# Substitutions in a nanobody against an AsnC/Lrp ligand binding domain

Our target was the transcription regulator AsnC/Lrp ligand binding domain-containing protein from Planctomycetota.

Target sequence: MAVKAYILVDITTGVKTQEILDKLNSIAGVKTAEAVSGPHDIVVVVETADLKSLGNLVLSRVRTITGVTKTITCCCVQ

Starting nanobody, numbered sequentially along the chain: QVQLQESGGGLVQPGGSLRLSCIASGRTSSIYSMGWFRQVPGKERTFVSGIMWSLGIPYYVNSVKGRFTISRDRAKNTVYLQMNSLKPEDTAVYYCAADDNYDGELYWGQGTQVTVSS

Predicted structure:
Amino acid sequence: MAVKAYILVDITTGVKTQEILDKLNSIAGVKTAEAVSGPHDIVVVVETADLKSLGNLVLSRVRTITGVTKTITCCCVQ
Amino acid sequence: QVQLQESGGGLVQPGGSLRLSCIASGRTSSIYSMGWFRQVPGKERTFVSGIMWSLGIPYYVNSVKGRFTISRDRAKNTVYLQMNSLKPEDTAVYYCAADDNYDGELYWGQGTQVTVSS
């Protein structure tokens, strides 16, 4: 059962946003990662095979990128 | 605000076992997942294992699959890491982490030392 989610990402001041976008877009399961205007810096759209893969992606791949300070995971429920 | 307290570290021989515990307190209602990272002096913290809080779905880095088991007790706000077949390369300070979906913060405990040596 596929899982779709939006991850709202904040990054630290002074980092090169494009480098973070490139790293995010290289993660298996990330459909898009785009810089946005608003209360968050980047919106990431992910699709994973299951919730286990979503949890792993967020904690082990996204949150470990240097410069990422906060993430909020919004899992689609339909 | 989430506070995390680890326990259960220690000295063991190769092949031995330890069970780590991490108790979460404070505003825990929006915790999305909890997990364990480990750090060797001079290196960055690296991911070990996580568990999705409400559903209890575990996940692991490949090097610990089959040896480590993460679990949680929602009534006690506690996550556990059962570490079996320990190797010297597992020696590190182990940190509990909580991924809070309300404020977006990753909260950390103070760490517990695990040492695997003869």
């Amino acid at each position: 059962m596929a899982v779709k989610a939006y991850i709202l990402v904040d990054i630290t001041t002074g980092v090169k946003t494009q480098e973070i976008l490139d790293k995010l877009n290289s993660i298996a399961g990330v459909k898009t990662a785009e810089a946005v205007s608003g209360p968050h810096d980047i919106v990431v759209v992910v699709e994973t095979a299951d919730l286990k893969s979503l949890g792993n992606l967020v904690l082990s791949r996204v949150r470990t990128i240097t410069g990422v300070t906060k993430t909020i995971t919004c899992c689609c429920v339909q | 605000q989430v506070q995390l307290q680890e326990s259960g570290g220690g000295l063991v021989q190769p092949g031995g076992s330890l069970r780590l515990s991490c108790i979460a307190s404070g505003r825990t209602s929006s915790i999305y997942s909890m997990g364990w990272f480990r750090q060797v002096p001079g290196k960055e913290r690296t991911f070990v294992s996580g568990i999705m809080w409400s559903l209890g779905i575990p996940y692991y880095v490949n090097s610990v699959k089959g040896r480590f088991t993460i679990s949680r007790d929602r009534a006690k706000n506690t996550v556990y890491l059962q570490m079996n077949s320990l190797k010297p390369e597992d020696t590190a300070v182990y940190y509990c982490a909580a991924d809070d979906n309300y404020d977006g913060e990753l909260y950390w405990g103070q760490g517990t030392q695990v040492t695997v040596s003869s």

Every structure and binding change here was predicted by computation, and none was confirmed by measurement.

## L55F and Y59F

We begin in the binder's CDR2, where L55 and Y59 both became phenylalanine. Their original contacts were unknown, because the starting nanobody had no reliable modelled position.

With L55F and Y59F, predicted binding appeared greatly enhanced, and this design became the current lead. Binder F55 rested against target L51, while binder F59 lay along the target helix at K52, G55, N56 and L59. Plain aromatic rings may suit that surface, though neither substitution could be credited alone.

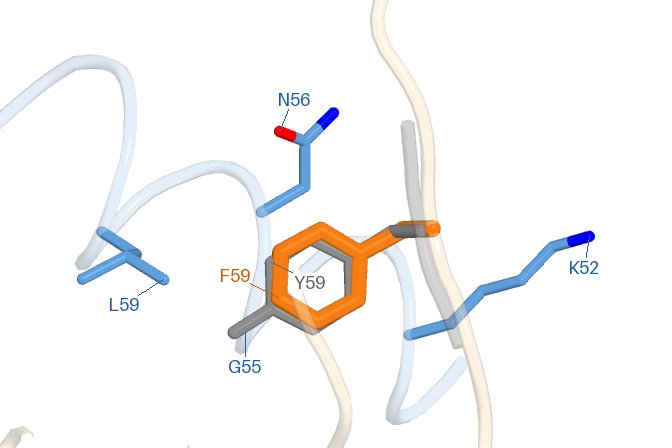
Y59F beside target K52, G55, N56 and L59, with the old side chain gray, the new one orange and target residues blue. These views use one predicted model apiece and draw its polar contacts as dashes; the text goes by what most predictions agree on, which may be fewer bonds.

## G50Y

Binder G50, also in CDR2, only grazed target L59. Carrying G50Y, the binder formed a far weaker predicted interaction than the current lead. No dependable arrangement emerged, perhaps because the ring needed space that glycine had left open.

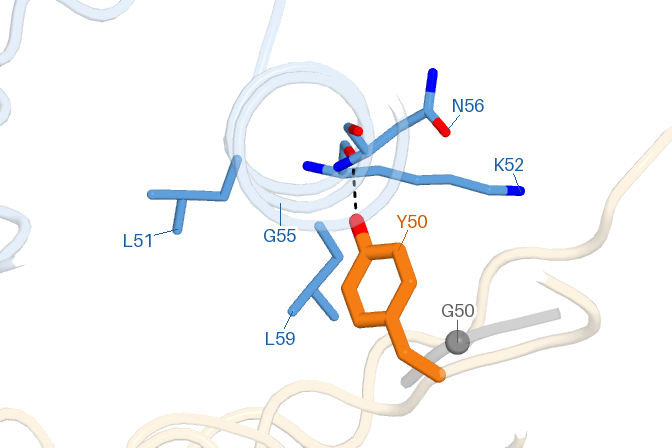
G50Y with target L51, K52, G55, N56 and L59.

## N101Y

Over in CDR3, binder N101 sat against target strand residues I72 and T73, hydrogen bonding to the T73 backbone. In the N101Y variant, the modelled interaction was sharply weakened. The complex became uncertain, and a tyrosine probably could not reproduce that short polar contact.

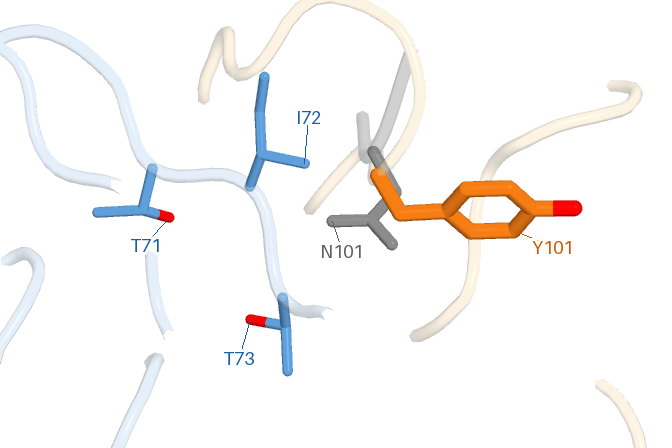
N101Y with target T71, I72 and T73.

## D99S

Binder D99, in the same loop, lay against target R63 and formed a salt bridge with it. Predicted affinity following D99S turned out much lower, with no trustworthy placement. Serine is shorter and neutral, so losing the charge pair was a likely cause.

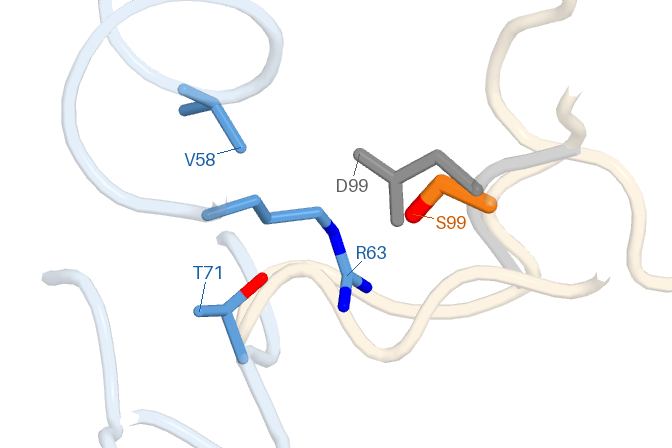
D99S laid onto the earlier design's pose, with target V58, R63 and T71.

## D99G

Here the same partner of target R63 became glycine. The D99G variant's predicted engagement faded steeply, and its position was unresolved. Both replacements removed the carboxylate, suggesting that this arginine needed an opposing charge.

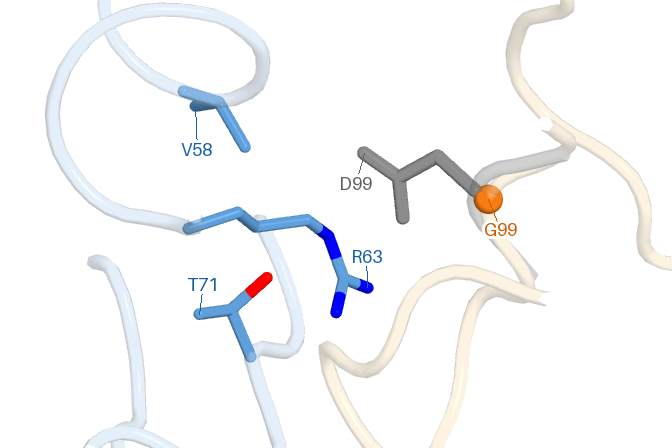
D99G laid onto the earlier design's pose, with target V58, R63 and T71.

## G50I and G104W

Now two binder glycines changed together. G50 had brushed target L59, while G104 in CDR3 had used its backbone to hydrogen bond with target R63 and the backbone of T71.

With G50I and G104W, binding would probably be severely compromised. The modelling found no convincing complex. Added bulk at either site could have been responsible.

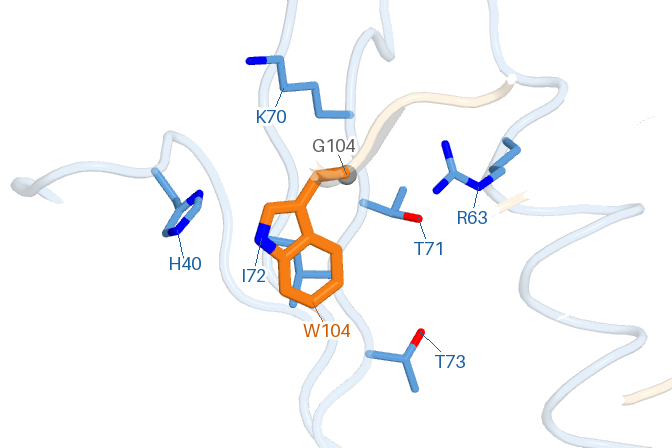
G104W laid onto the earlier design's pose, with target H40, R63, K70, T71, I72 and T73.

## N101D

Binder N101, the contact with target I72 and T73, became aspartate, which has a similar shape and a negative charge. In the presence of N101D, predicted binding appeared diminished.

Yet D101 still touched both residues and hydrogen bonded to the T73 backbone, so the contacts did not explain the decline. Partly burying a charge may have carried a cost.

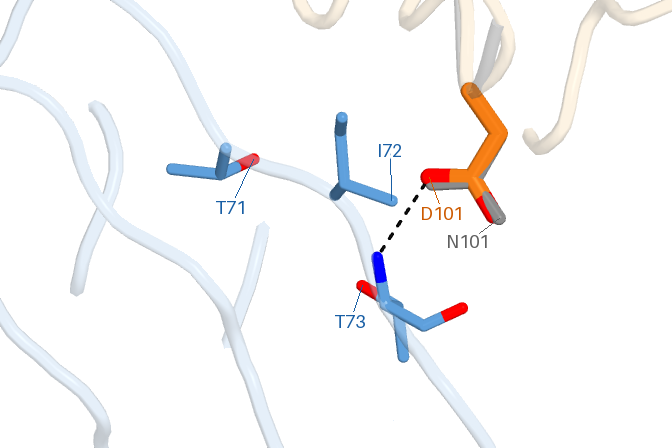
N101D with target T71, I72 and T73.

## G35P

Binder G35, in CDR1, made only a glancing contact with target L59. Carrying G35P, the binder was predicted to interact much more weakly than the current lead, and could not be placed reliably. Proline adds bulk and restricts the backbone, and either might have disturbed the fit.

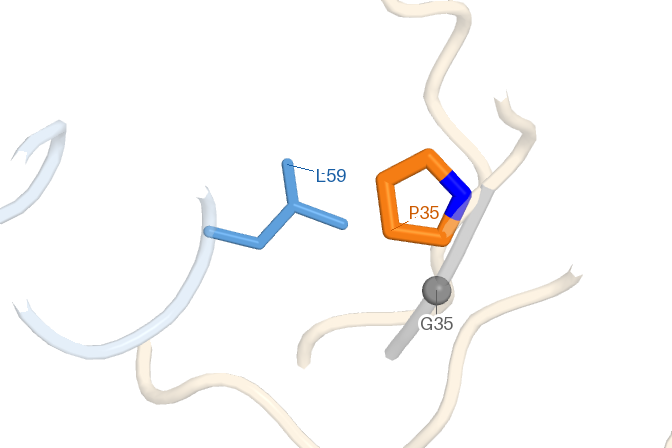
G35P with target L59.

## G50L

We return to binder G50, just within reach of target L59. In the G50L variant, the computed interaction was greatly weakened, with no settled orientation.

A leucine facing a leucine sounds favorable. But tyrosine, isoleucine (in a pair) and leucine had all fared poorly here, suggesting that room mattered more than added hydrophobic surface.

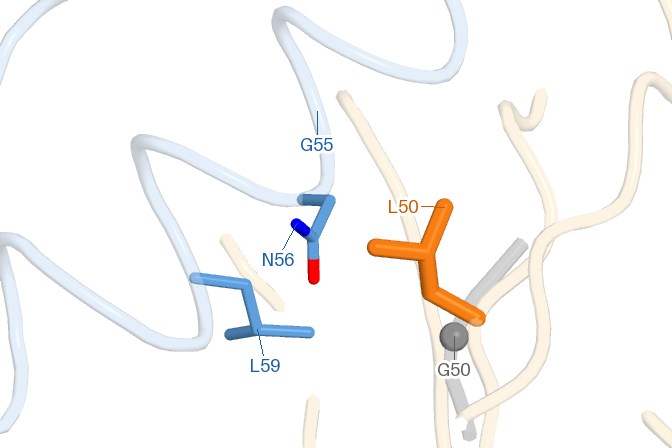
G50L with target G55, N56 and L59.

## N101E

This time glutamate replaced binder N101, which had touched target I72 and T73. Predicted affinity following N101E turned out far lower.

E101 kept its contact and backbone hydrogen bond with T73 but lost I72. Elsewhere, binder Y32 parted from target T73, and binder F55 from target L51. The longer side chain may have shifted the whole nanobody. Of the residues tried here, compact, neutral asparagine seemed to fit best.

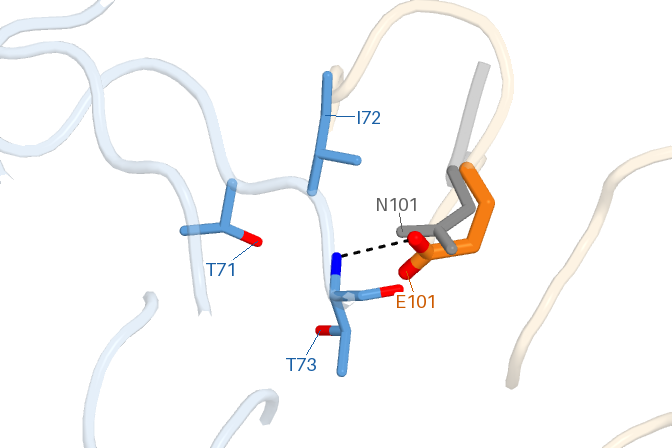
N101E with target T71, I72 and T73.

## E105I and L106A

Further along CDR3, binder E105 formed a salt bridge with target K70, and binder L106 leaned on target R63. With E105I and L106A together, predicted engagement fell away sharply, leaving no credible complex. The pair removed both a charge and a nonpolar contact, and we could not separate their effects.

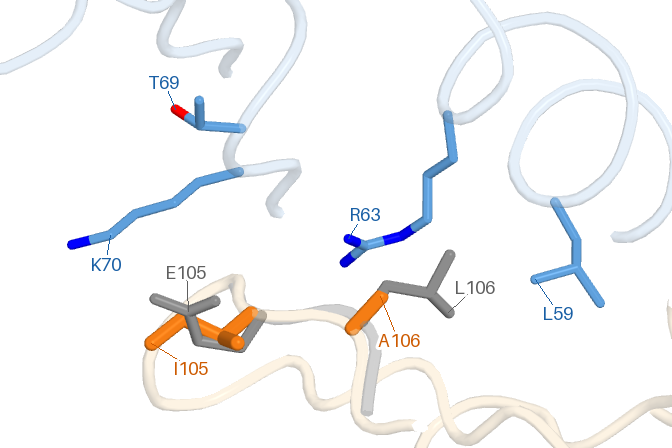
E105I and L106A with target L59, R63, T69 and K70.

## L106Y

Next, binder L106 changed alone, putting tyrosine where leucine had met target R63. With L106Y, binding would probably be badly compromised. The binder's placement became uncertain. Aromatic rings often stack well on arginine, but this site may have required leucine's size and shape.

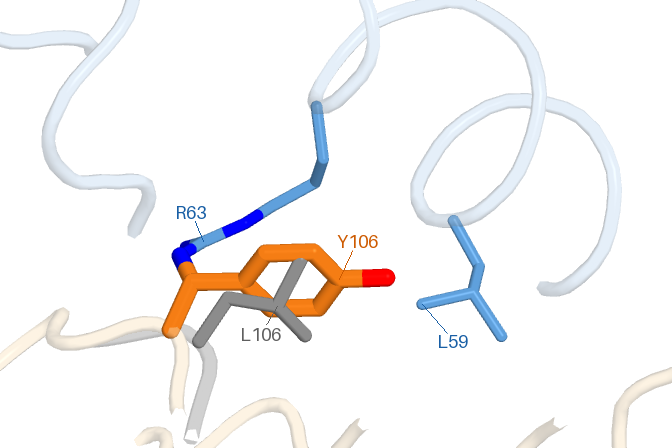
L106Y with target L59 and R63.

## S33T

Back in CDR1, binder S33 scarcely reached target L59. In the presence of S33T, predicted binding appeared greatly enhanced, and this design became the current lead, retaining both CDR2 phenylalanines.

T33 settled against target G55. Binder Y32 also gained contact with that glycine, and binder M52 with target K52. Glycine leaves a shallow hollow on a helix, and threonine's extra methyl group may have filled it and helped seat its neighbors.

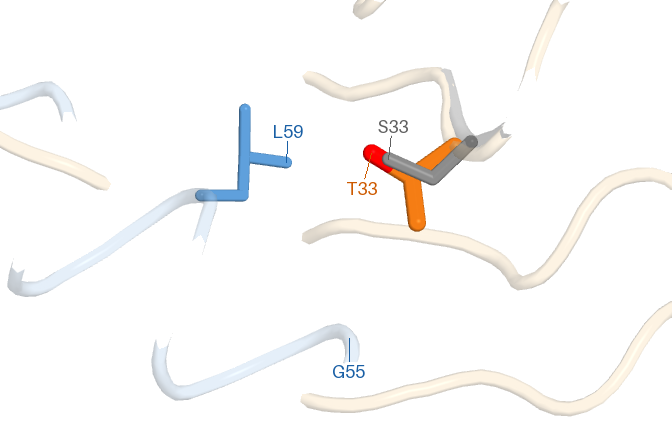
S33T with target G55 and L59.

## F55N

In the current lead, binder F55 of CDR2 no longer had a consistent target contact. Carrying F55N, the binder formed a stronger predicted interaction, and this design took over as the current lead.

N55 had no consistent contact either, so the contacts offered no explanation. A polar residue may simply have suited an exposed loop position.

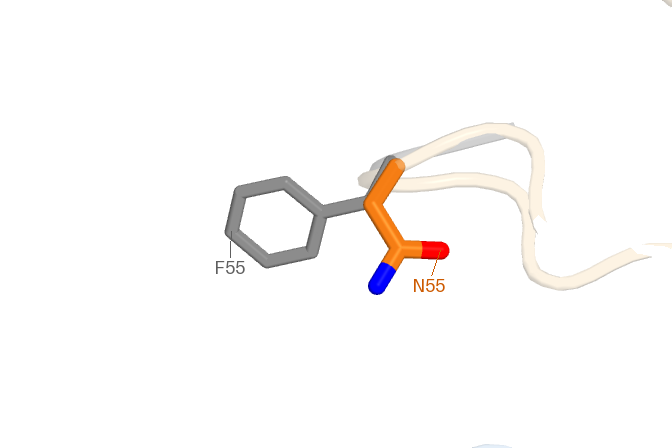
F55N, with no target residue close enough to be drawn.

## G35D

Aspartate then replaced binder G35, at the edge of target L59. In the G35D variant, the predicted interaction was greatly weakened, and no reliable arrangement remained. A charge beside leucine is unfavorable, but since proline also fared poorly, lack of space could explain both results.

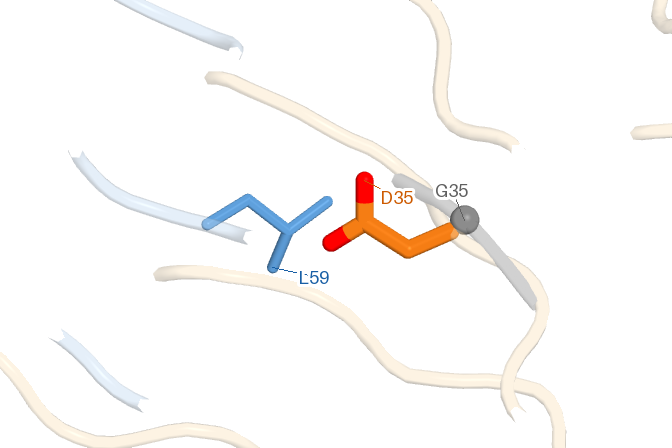
G35D laid onto the earlier design's pose, with target L59.

## G104Q

Binder G104, whose backbone hydrogen bonded to target R63 and T71, became glutamine. Predicted affinity following G104Q turned out much lower, with the complex poorly defined. As with tryptophan in the earlier pair, a side chain may have obstructed the close backbone approach or disfavored the loop's shape.

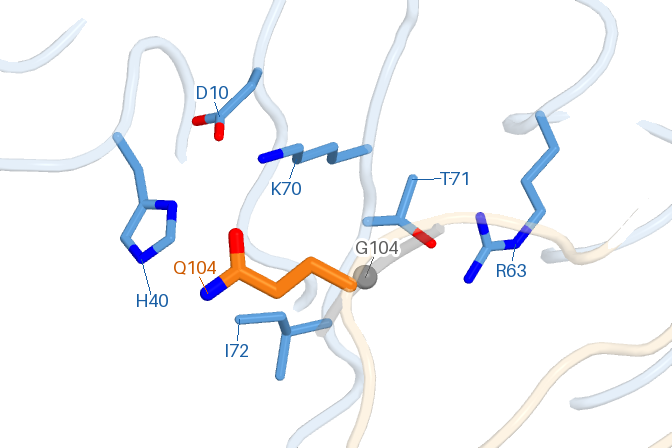
G104Q with target D10, H40, R63, K70, T71 and I72.

## What this target wants from a binder

The best design overall carried S33T, L55N (by way of phenylalanine) and Y59F. It had a confidently modelled interface and far better predicted binding than the start.

Final nanobody: QVQLQESGGGLVQPGGSLRLSCIASGRTSSIYTMGWFRQVPGKERTFVSGIMWSNGIPFYVNSVKGRFTISRDRAKNTVYLQMNSLKPEDTAVYYCAADDNYDGELYWGQGTQVTVSS

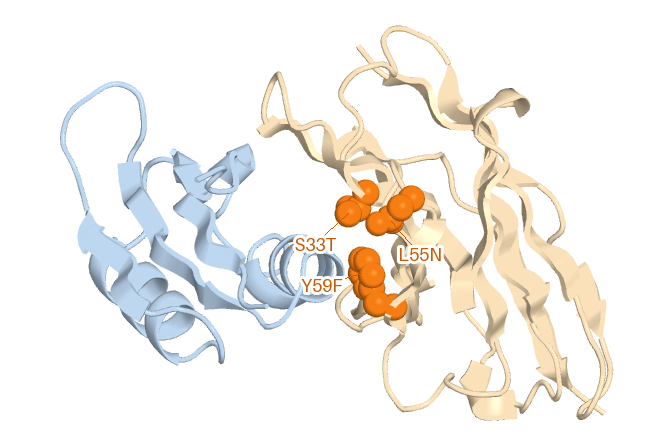
The whole final complex, with the target pale blue, the binder pale orange and side chains that differ from the start as orange spheres.

Along the target helix, the predictions favored close, largely nonpolar packing. Binder Y32, T33, M52 and F59 gathered around target G55, with M52, I57 and F59 also meeting target K52. Framework residues F37 and F47 joined F59 against target L59. Of these positions, only threonine at 33 was isolated as a gain. Binder position 55, which made no lasting contact, did better with asparagine than phenylalanine.

At the target strand and R63, the predictions favored keeping CDR3 intact. That meant acidic D99 against target R63, neutral N101 at the T73 backbone, G104 close to T71, and L106 beside R63. Binder E105 paired with target K70, though it was never changed alone.

The predictions argued against removing the charge at binder position 99, adding charge or bulk at 101, placing tyrosine at 106, or filling the glycine sites at 35, 50 and 104. Even a glycine that hardly touched the target may have provided the room the two proteins needed to meet.